# Reading a minibinder interface on a bacterial flavodoxin-like protein

The target is a bacterial protein containing a flavodoxin-like domain. Its binding site has a largely hydrophobic helical face, flanked by loops that offer backbone hydrogen bonds and positively charged side chains.

Target sequence: MQILIVYDSFFGNTEQIARQIGEALDKTHKVETVRAGDATAEMTTAAELLIVGSPTRGFRPSEDTARFLDLFGRGSLDGKKVAAFDTRIPVETIQSGLLRFIVNKGGYAAPAIAKKLERSGARLIAPPEGFFVNGTEGPLKEGELERAAAWARSLISG

The starting design is a helical minibinder of 86 residues: SPREARRQARLAARAGQPVDPADIRALKRRIRSLVRQLQAVLDRNGTITDKDPEVAALLDALFDAVDNLTDLPYFDPFQFLALATQ

Computed backbone of the complex, before any changes:
Amino acid sequence: MQILIVYDSFFGNTEQIARQIGEALDKTHKVETVRAGDATAEMTTAAELLIVGSPTRGFRPSEDTARFLDLFGRGSLDGKKVAAFDTRIPVETIQSGLLRFIVNKGGYAAPAIAKKLERSGARLIAPPEGFFVNGTEGPLKEGELERAAAWARSLISG
Amino acid sequence: SPREARRQARLAARAGQPVDPADIRALKRRIRSLVRQLQAVLDRNGTITDKDPEVAALLDALFDAVDNLTDLPYFDPFQFLALATQ
């Protein structure tokens, strides 16, 4: 299977997740991992599975991730298998009740990525996934790289 | 969505323009004010819900202001929101 992983990252956390997903799959599949700013529609056309990941910034995907997603008009991804992930701070570790409320209403990058891909005709093969960081700049919460590898293998085993 | 349409219009209008520090300060003041207004609702009612029209309007304005600040280079709105909600 030909797999394209498109990611953006500012502090290395989302990059670590993207690379771990690639490593979990590249022994049995052809995997290309590329930053959103460098990804092209031609790369997407060649892929049988497109995985898109972004940190959550301002309750949305990064600007480069959003720009990549804007390459695809309605129907342009018809039948394409897709999955989405983000990095996020766990809501339960936020001590301010008001901040928790605001975060819950603002949302996360992966559901927004998934919705945009589905509007372009893609088939979402798993629920959007979030991987946890301990703070804005990281590090990743302990165990998240192992969880990312398991998630990646689960996308293929269906 | 209206929020996403406003964001796209701002990005198009601002393309290639330098960031004015006074605009950053004004956005931060607006976010603090909106957070204070949300806190006042929470304090007054003991709970907070987006089914309250006042809360829904404040959240829409807050997320619009956060979008504006997030689109500026080198800024992470989460740290600022965390401070504003202490």

The binder's second and third helices cover target Leu98, Phe101, Ile102 and Lys105. The third helix continues past the target loop from Arg57 to Arg60, while the fourth reaches target Ile89, Ile94 and Leu99.

All structures and binding outcomes here are computed predictions, not measurements. Each trial alters the working design, meaning the best so far, and is compared with it.

## 1. Ile48→Val

Binder Ile48 lies in the loop between the second and third helices, resting against target Phe101. With valine here, the design scores about the same, and the change is not kept. Valine still reaches the ring, so the extra carbon of isoleucine appears dispensable.

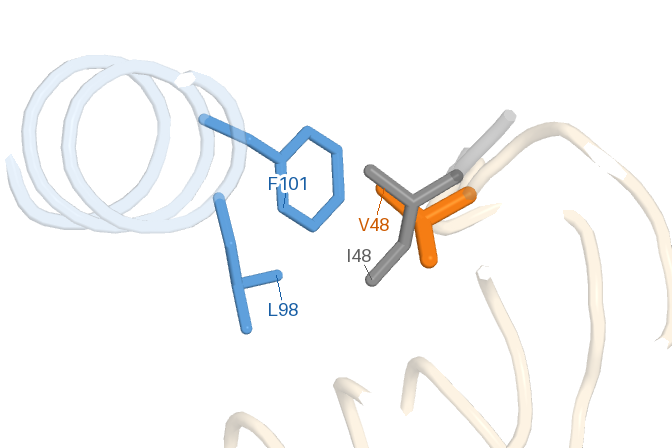
Ile48→Val beside target Leu98 and Phe101, with the old side chain in gray, the new one in orange and target residues in blue. The close-ups each come from a single predicted structure, whose polar contacts are dashed; only those that persist from model to model count as bonds in the text.

## 2. Thr85→Ser

Near the end of the binder's fourth helix, Thr85 contacts target Leu99. The serine variant ranks level with the working design, so threonine stays. Lacking a methyl group, serine only grazes Leu99, which suggests that this contact contributes little.

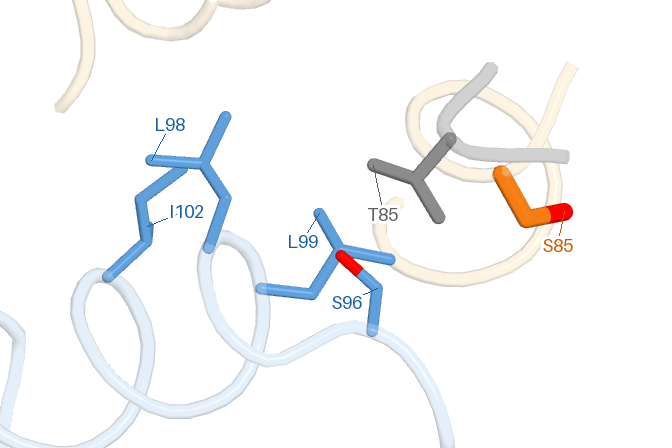
Thr85→Ser with target Ser96, Leu98, Leu99 and Ile102.

## 3. Gln39→Val

Gln39, on the binder's second helix, lies against target Leu98. Substituting valine gives a poorer predicted binder, which is set aside. The shorter side chain hardly reaches Leu98. Although glutamine has a polar tip, its methylene groups can cover a hydrophobic neighbor, and reach may matter more here than hydrophobicity. Valine is also less comfortable in a helix.

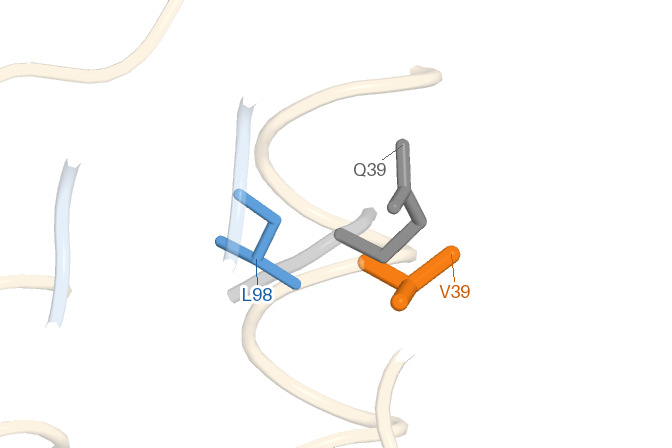
Gln39→Val next to target Leu98.

## 4. Leu38→Asn + Phe75→Arg

Binder Leu38, in the second helix, nestles against target Leu98 and Ile102. Phe75, in the binder loop before the fourth helix, hydrogen-bonds through its backbone to target Arg57. The variant scores far below the working design and is dropped.

The model cannot place it reliably, so there are no new contacts to interpret. A polar amide probably suits the hydrophobic patch poorly, and a new arginine could repel Arg57, but the two effects cannot be separated.

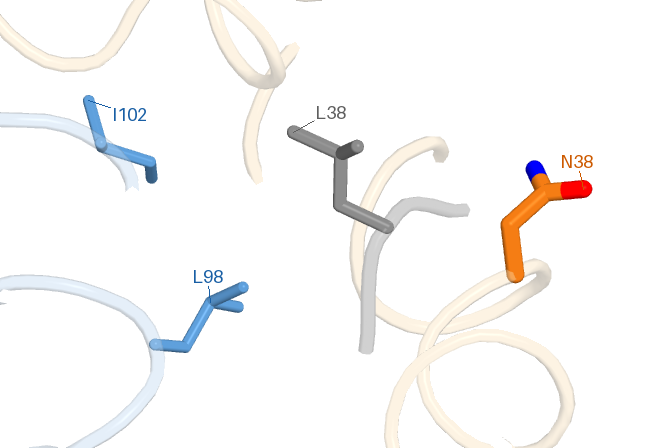
Leu38→Asn near target Leu98 and Ile102, with the variant superimposed on the earlier design's pose.

## 5. Leu59→Asp + Asp67→Phe

Both positions belong to the binder's third helix: Leu59 touches target Phe101 and Lys105, and Asp67 forms a salt bridge with target Arg60. By the model, this pair makes the design far less likely to bind, and neither change is kept.

No dependable bound arrangement emerges. Burying a carboxylate against Phe101 would be costly, and phenylalanine cannot preserve the salt bridge; either or both could be responsible.

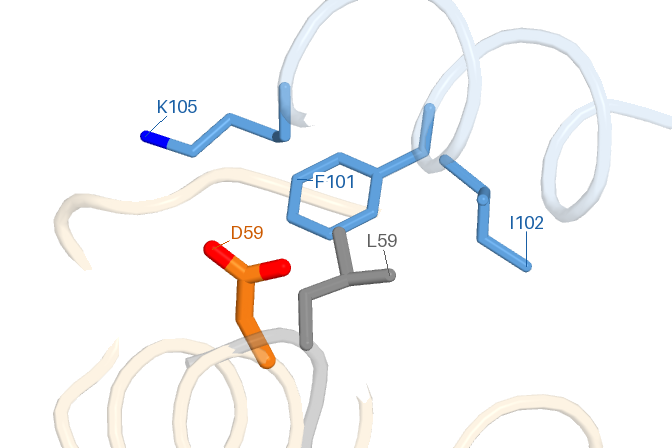
Leu59→Asp with target Phe101, Ile102 and Lys105.

## 6. Phe63→Asp + Thr85→Glu

From the middle of the third helix, binder Phe63 sits among target Phe59, Ile102, Lys105 and Gly106. Binder Thr85 meets target Leu99. Together the changes are predicted to destabilize the complex greatly, and the working design stands.

Asp63 now forms a salt bridge with target Arg60, and Glu85 hydrogen-bonds to target Ser96. These polar contacts apparently cannot repay the lost hydrophobic packing. Removal of the central aromatic ring is the likelier cause, though tolerance of serine at 85 does not establish that glutamate is harmless.

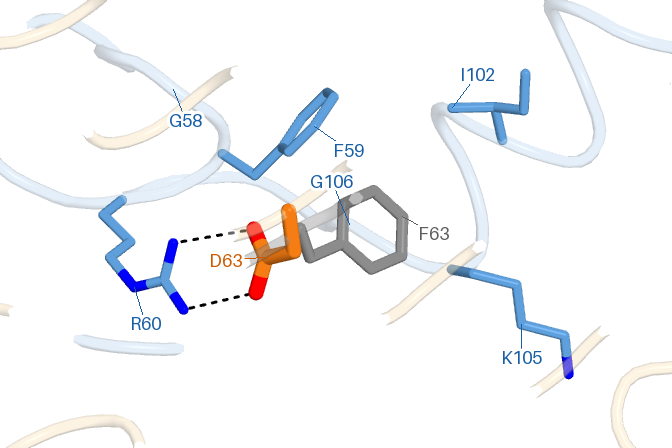
Phe63→Asp among target Gly58, Phe59, Arg60, Ile102, Lys105 and Gly106.

## 7. Val19→Pro + Pro77→Glu

Val19 occupies a binder loop and has no persistent contact with the target. Binder Pro77, at the start of the fourth helix, just brushes target Gly58. The variant ranks far higher and becomes the working design, carrying both changes forward.

Glu77 lies against target Thr56 and Ile89 and hydrogen-bonds to the Ile89 backbone. Other contacts appear too: binder Val35 with target Ile102, binder Asp76 with target Arg57, and binder Phe80 with target Val103. A carboxylate accepting a backbone hydrogen bond plausibly anchors the fourth helix. Pro19 remains out of contact, but it might stiffen its loop, so the gain cannot be assigned to Glu77 alone.

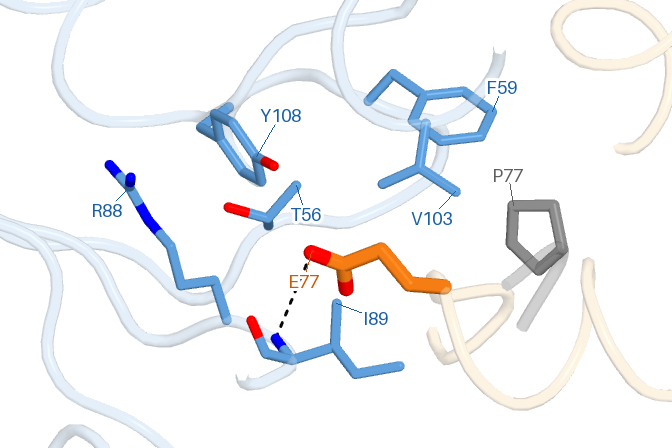
Pro77→Glu with target Thr56, Phe59, Arg88, Ile89, Val103 and Tyr108, the old binder overlaid on the new pose.

## 8. Phe80→Tyr

Phe80, on the binder's fourth helix, fits against target Phe59, Ile102 and Val103. Adding a hydroxyl to its ring yields a far poorer predicted binder, so phenylalanine is retained.

Tyr80 has no lasting target contact, and the interface rearranges. Binder Phe75 loses its backbone hydrogen bond with target Gly58, and binder Val35 leaves target Ile102, while the binder's first helix picks up target Pro61 and Glu63. The likely explanation is that the hydrophobic pocket has neither room nor a hydrogen-bonding partner for the hydroxyl.

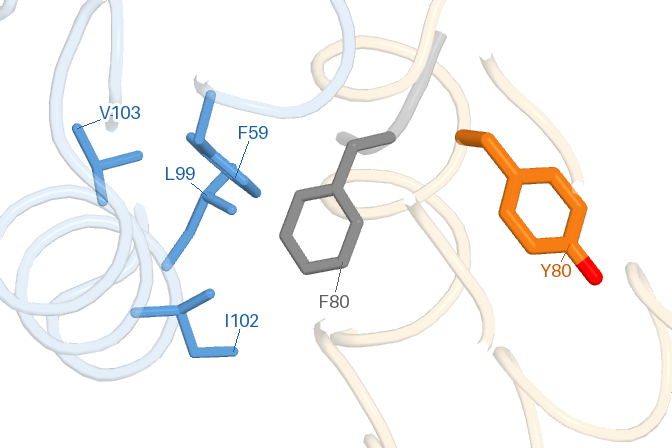
Phe80→Tyr with target Phe59, Leu99, Ile102 and Val103.

## 9. Leu42→Tyr + Ile48→Ala

Binder Leu42, in the second helix, makes only glancing contact with target Leu98, while binder Ile48 rests on target Phe101. Predicted binding is essentially unchanged, and the pair is not adopted.

Tyr42 covers target Gly97 and Leu98, and even alanine at 48 still touches Phe101. Elsewhere, binder Arg3 loses its hydrogen bond to the target Gly58 backbone, and binder Val35 parts from target Ile102. Gains and losses may cancel, or all may be small.

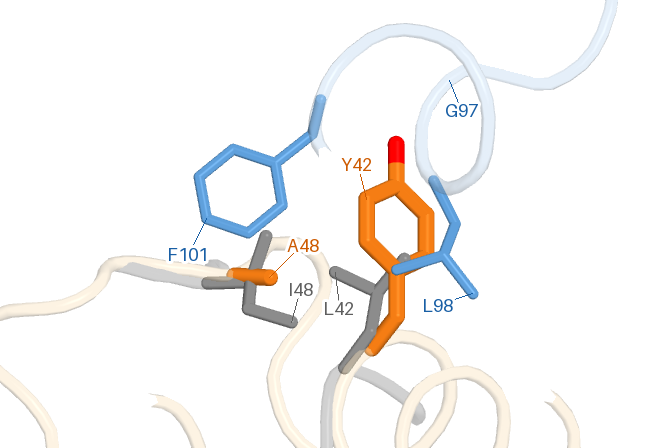
Leu42→Tyr + Ile48→Ala beside target Gly97, Leu98 and Phe101.

## 10. Ile48→Tyr + Phe63→Thr

This trial alters binder Ile48, beside target Phe101, and binder Phe63, which spans target Phe59 and the helical face. The result ranks far lower and is discarded.

Its position on the target is too uncertain to read contacts from. Threonine offers much less surface than phenylalanine, and both trials that remove Phe63 fare very badly. That points toward the ring, although each includes a second change.

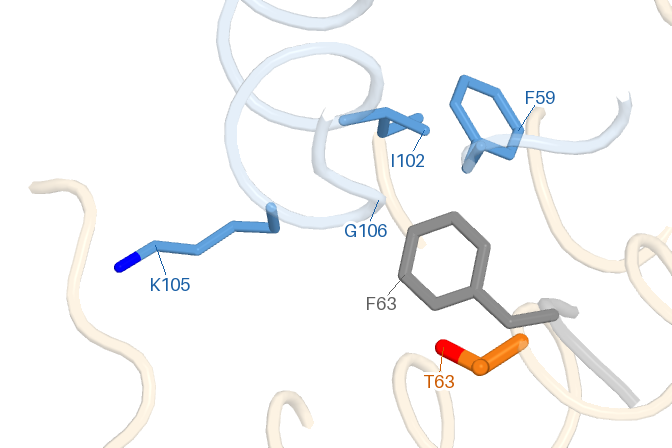
Phe63→Thr with target Phe59, Ile102, Lys105 and Gly106, the variant superimposed on the earlier design's pose.

## 11. Asn45→Asp

Asn45 sits at the end of the binder's second helix, without a regular partner on the target. Aspartate scores on a par with it and is not carried forward. The new residue also stays clear of the target, probably leaving its charge in solvent. The hydrogen bond from binder Arg3 to target Gly58 again disappears at no evident cost.

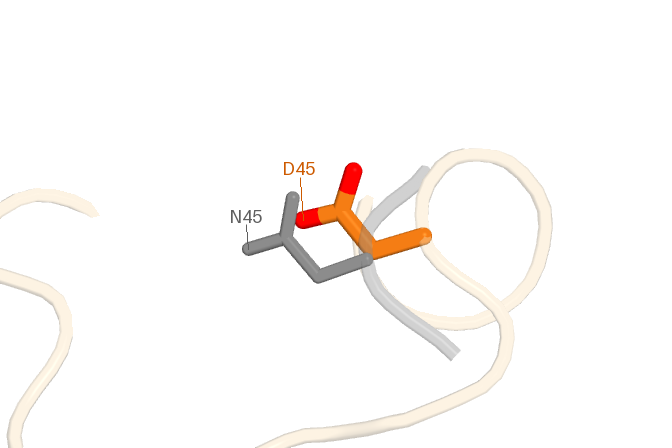
Asn45→Asp, with no target residue near enough to be drawn.

## 12. Glu4→Ser

Glu4, in the binder's first helix, forms a salt bridge with target Arg60. By the model, the serine variant is about as likely to bind, and Glu4 remains. Serine loses the bridge, and the binder's Arg3 hydrogen bond goes too. Water competes well for exposed charges, and binder Asp67 also pairs with Arg60, which may make Glu4 redundant.

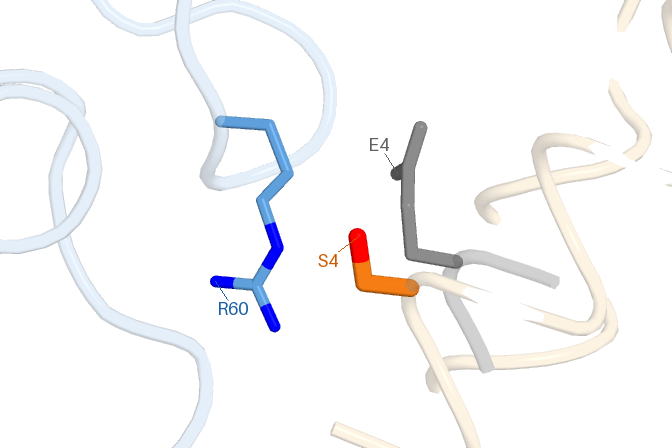
Glu4→Ser near target Arg60.

## 13. Ile48→Trp + Asp67→Asn

Binder Ile48 contacts target Phe101, and binder Asp67 pairs with target Arg60. Changing both leaves the ranking about where it is, so the working design holds.

Trp48 spreads across target Gly97, Leu98 and Phe101, while Asn67 trades the salt bridge for a hydrogen bond to the target Gly58 backbone. Among other shifts, binder Leu42 replaces binder Leu59 against Phe101. The salt bridge thus seems replaceable in this setting, though tryptophan could be compensating for its loss.

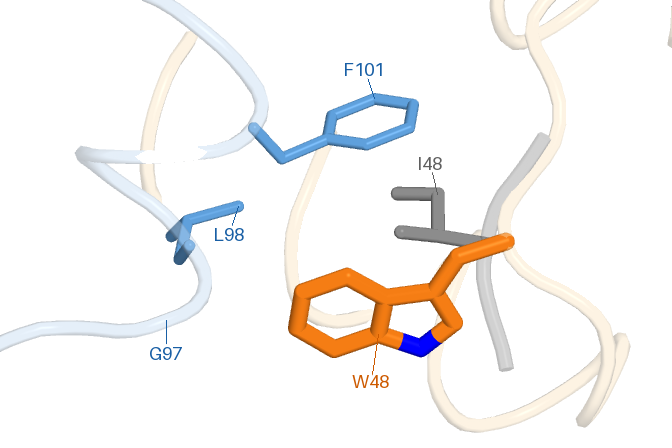
Ile48→Trp with target Gly97, Leu98 and Phe101.

## 14. Pro73→Glu

Pro73, in the loop after the binder's third helix, lightly touches target Phe10 and Arg57. The glutamate variant scores above the working design and takes its place.

Glu73 hydrogen-bonds to Arg57 through its own backbone. Binder Thr70 gains a similar bond and settles against target Arg57 and Gly58, while the binder's Arg3 hydrogen bond is lost. Removing the proline ring may let the loop orient its backbone toward the arginine. The negative charge could also help, but no salt bridge from Glu73 appears.

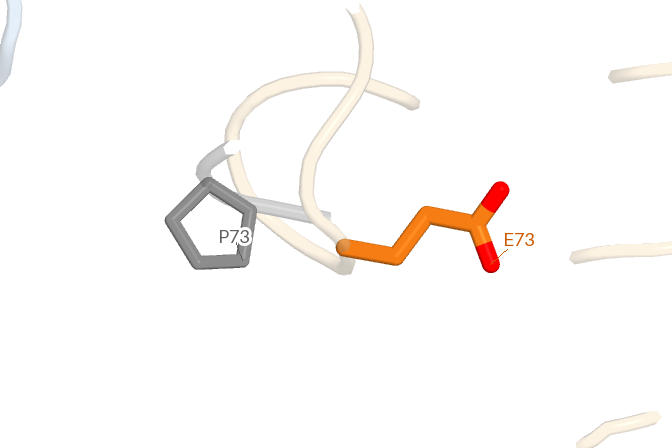
Pro73→Glu, with the old binder overlaid on the new pose and no target residue near enough to be drawn.

## 15. Tyr74→Asp

In the same binder loop, Tyr74 lies across target Phe10, Phe11, Arg57 and Thr136. Aspartate is predicted to leave the complex about as stable as before, and tyrosine is kept.

Binder Asp74 and Asp76 both form salt bridges with Arg57, while binder Thr70 loses its backbone bond to that residue and binder Glu77 loses contact with target Arg88. Charge pairing appears roughly to offset the lost packing.

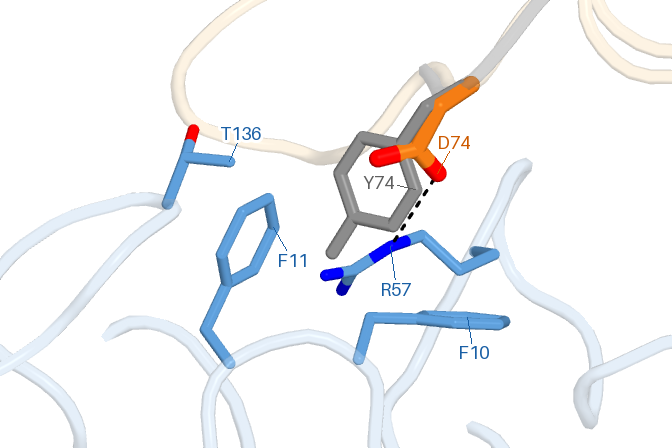
Tyr74→Asp with target Phe10, Phe11, Arg57 and Thr136.

## The final design and what the target wants

The best design carries Val19→Pro + Pro73→Glu + Pro77→Glu. It ranks far higher than the start, and its interface is predicted with confidence.

Final sequence: SPREARRQARLAARAGQPPDPADIRALKRRIRSLVRQLQAVLDRNGTITDKDPEVAALLDALFDAVDNLTDLEYFDEFQFLALATQ

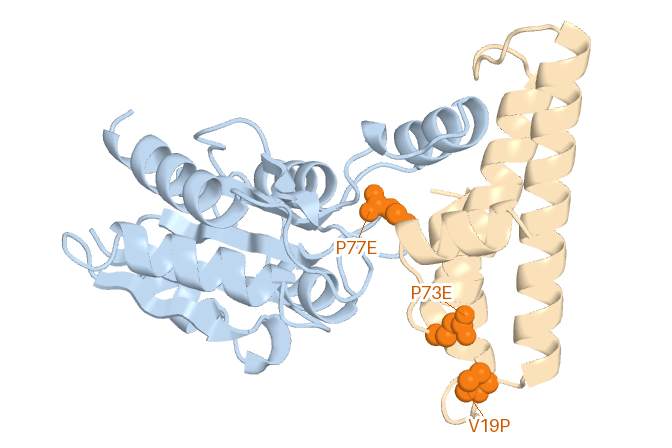
The final complex, with the target in pale blue, the binder in pale orange and side chains that differ from the start as orange spheres.

The predictions favor a hydrophobic center over target Phe59 and the helical face. Binder position 80 gives the clearest evidence, preferring phenylalanine even to tyrosine. Paired changes suggest keeping Phe63, Leu38 and Leu59 large and nonpolar, and at 39 glutamine is favored over the shorter valine.

Beside the target loops, the predictions favor hydrogen bonds involving backbone. Binder Glu77, introduced together with Pro19, reaches the backbone of target Ile89. The backbones of binder Thr70 and Glu73 engage target Arg57, and that of binder Phe75 meets target Gly58.

There is more freedom at binder positions 4, 42, 45, 48, 74 and 85, each of which accepts at least one substitution with little predicted effect. What the predictions discourage is a hydroxyl on the ring at 80, a return to proline at 73, and trading central hydrophobic packing for polar or charged groups, even when those groups find new partners.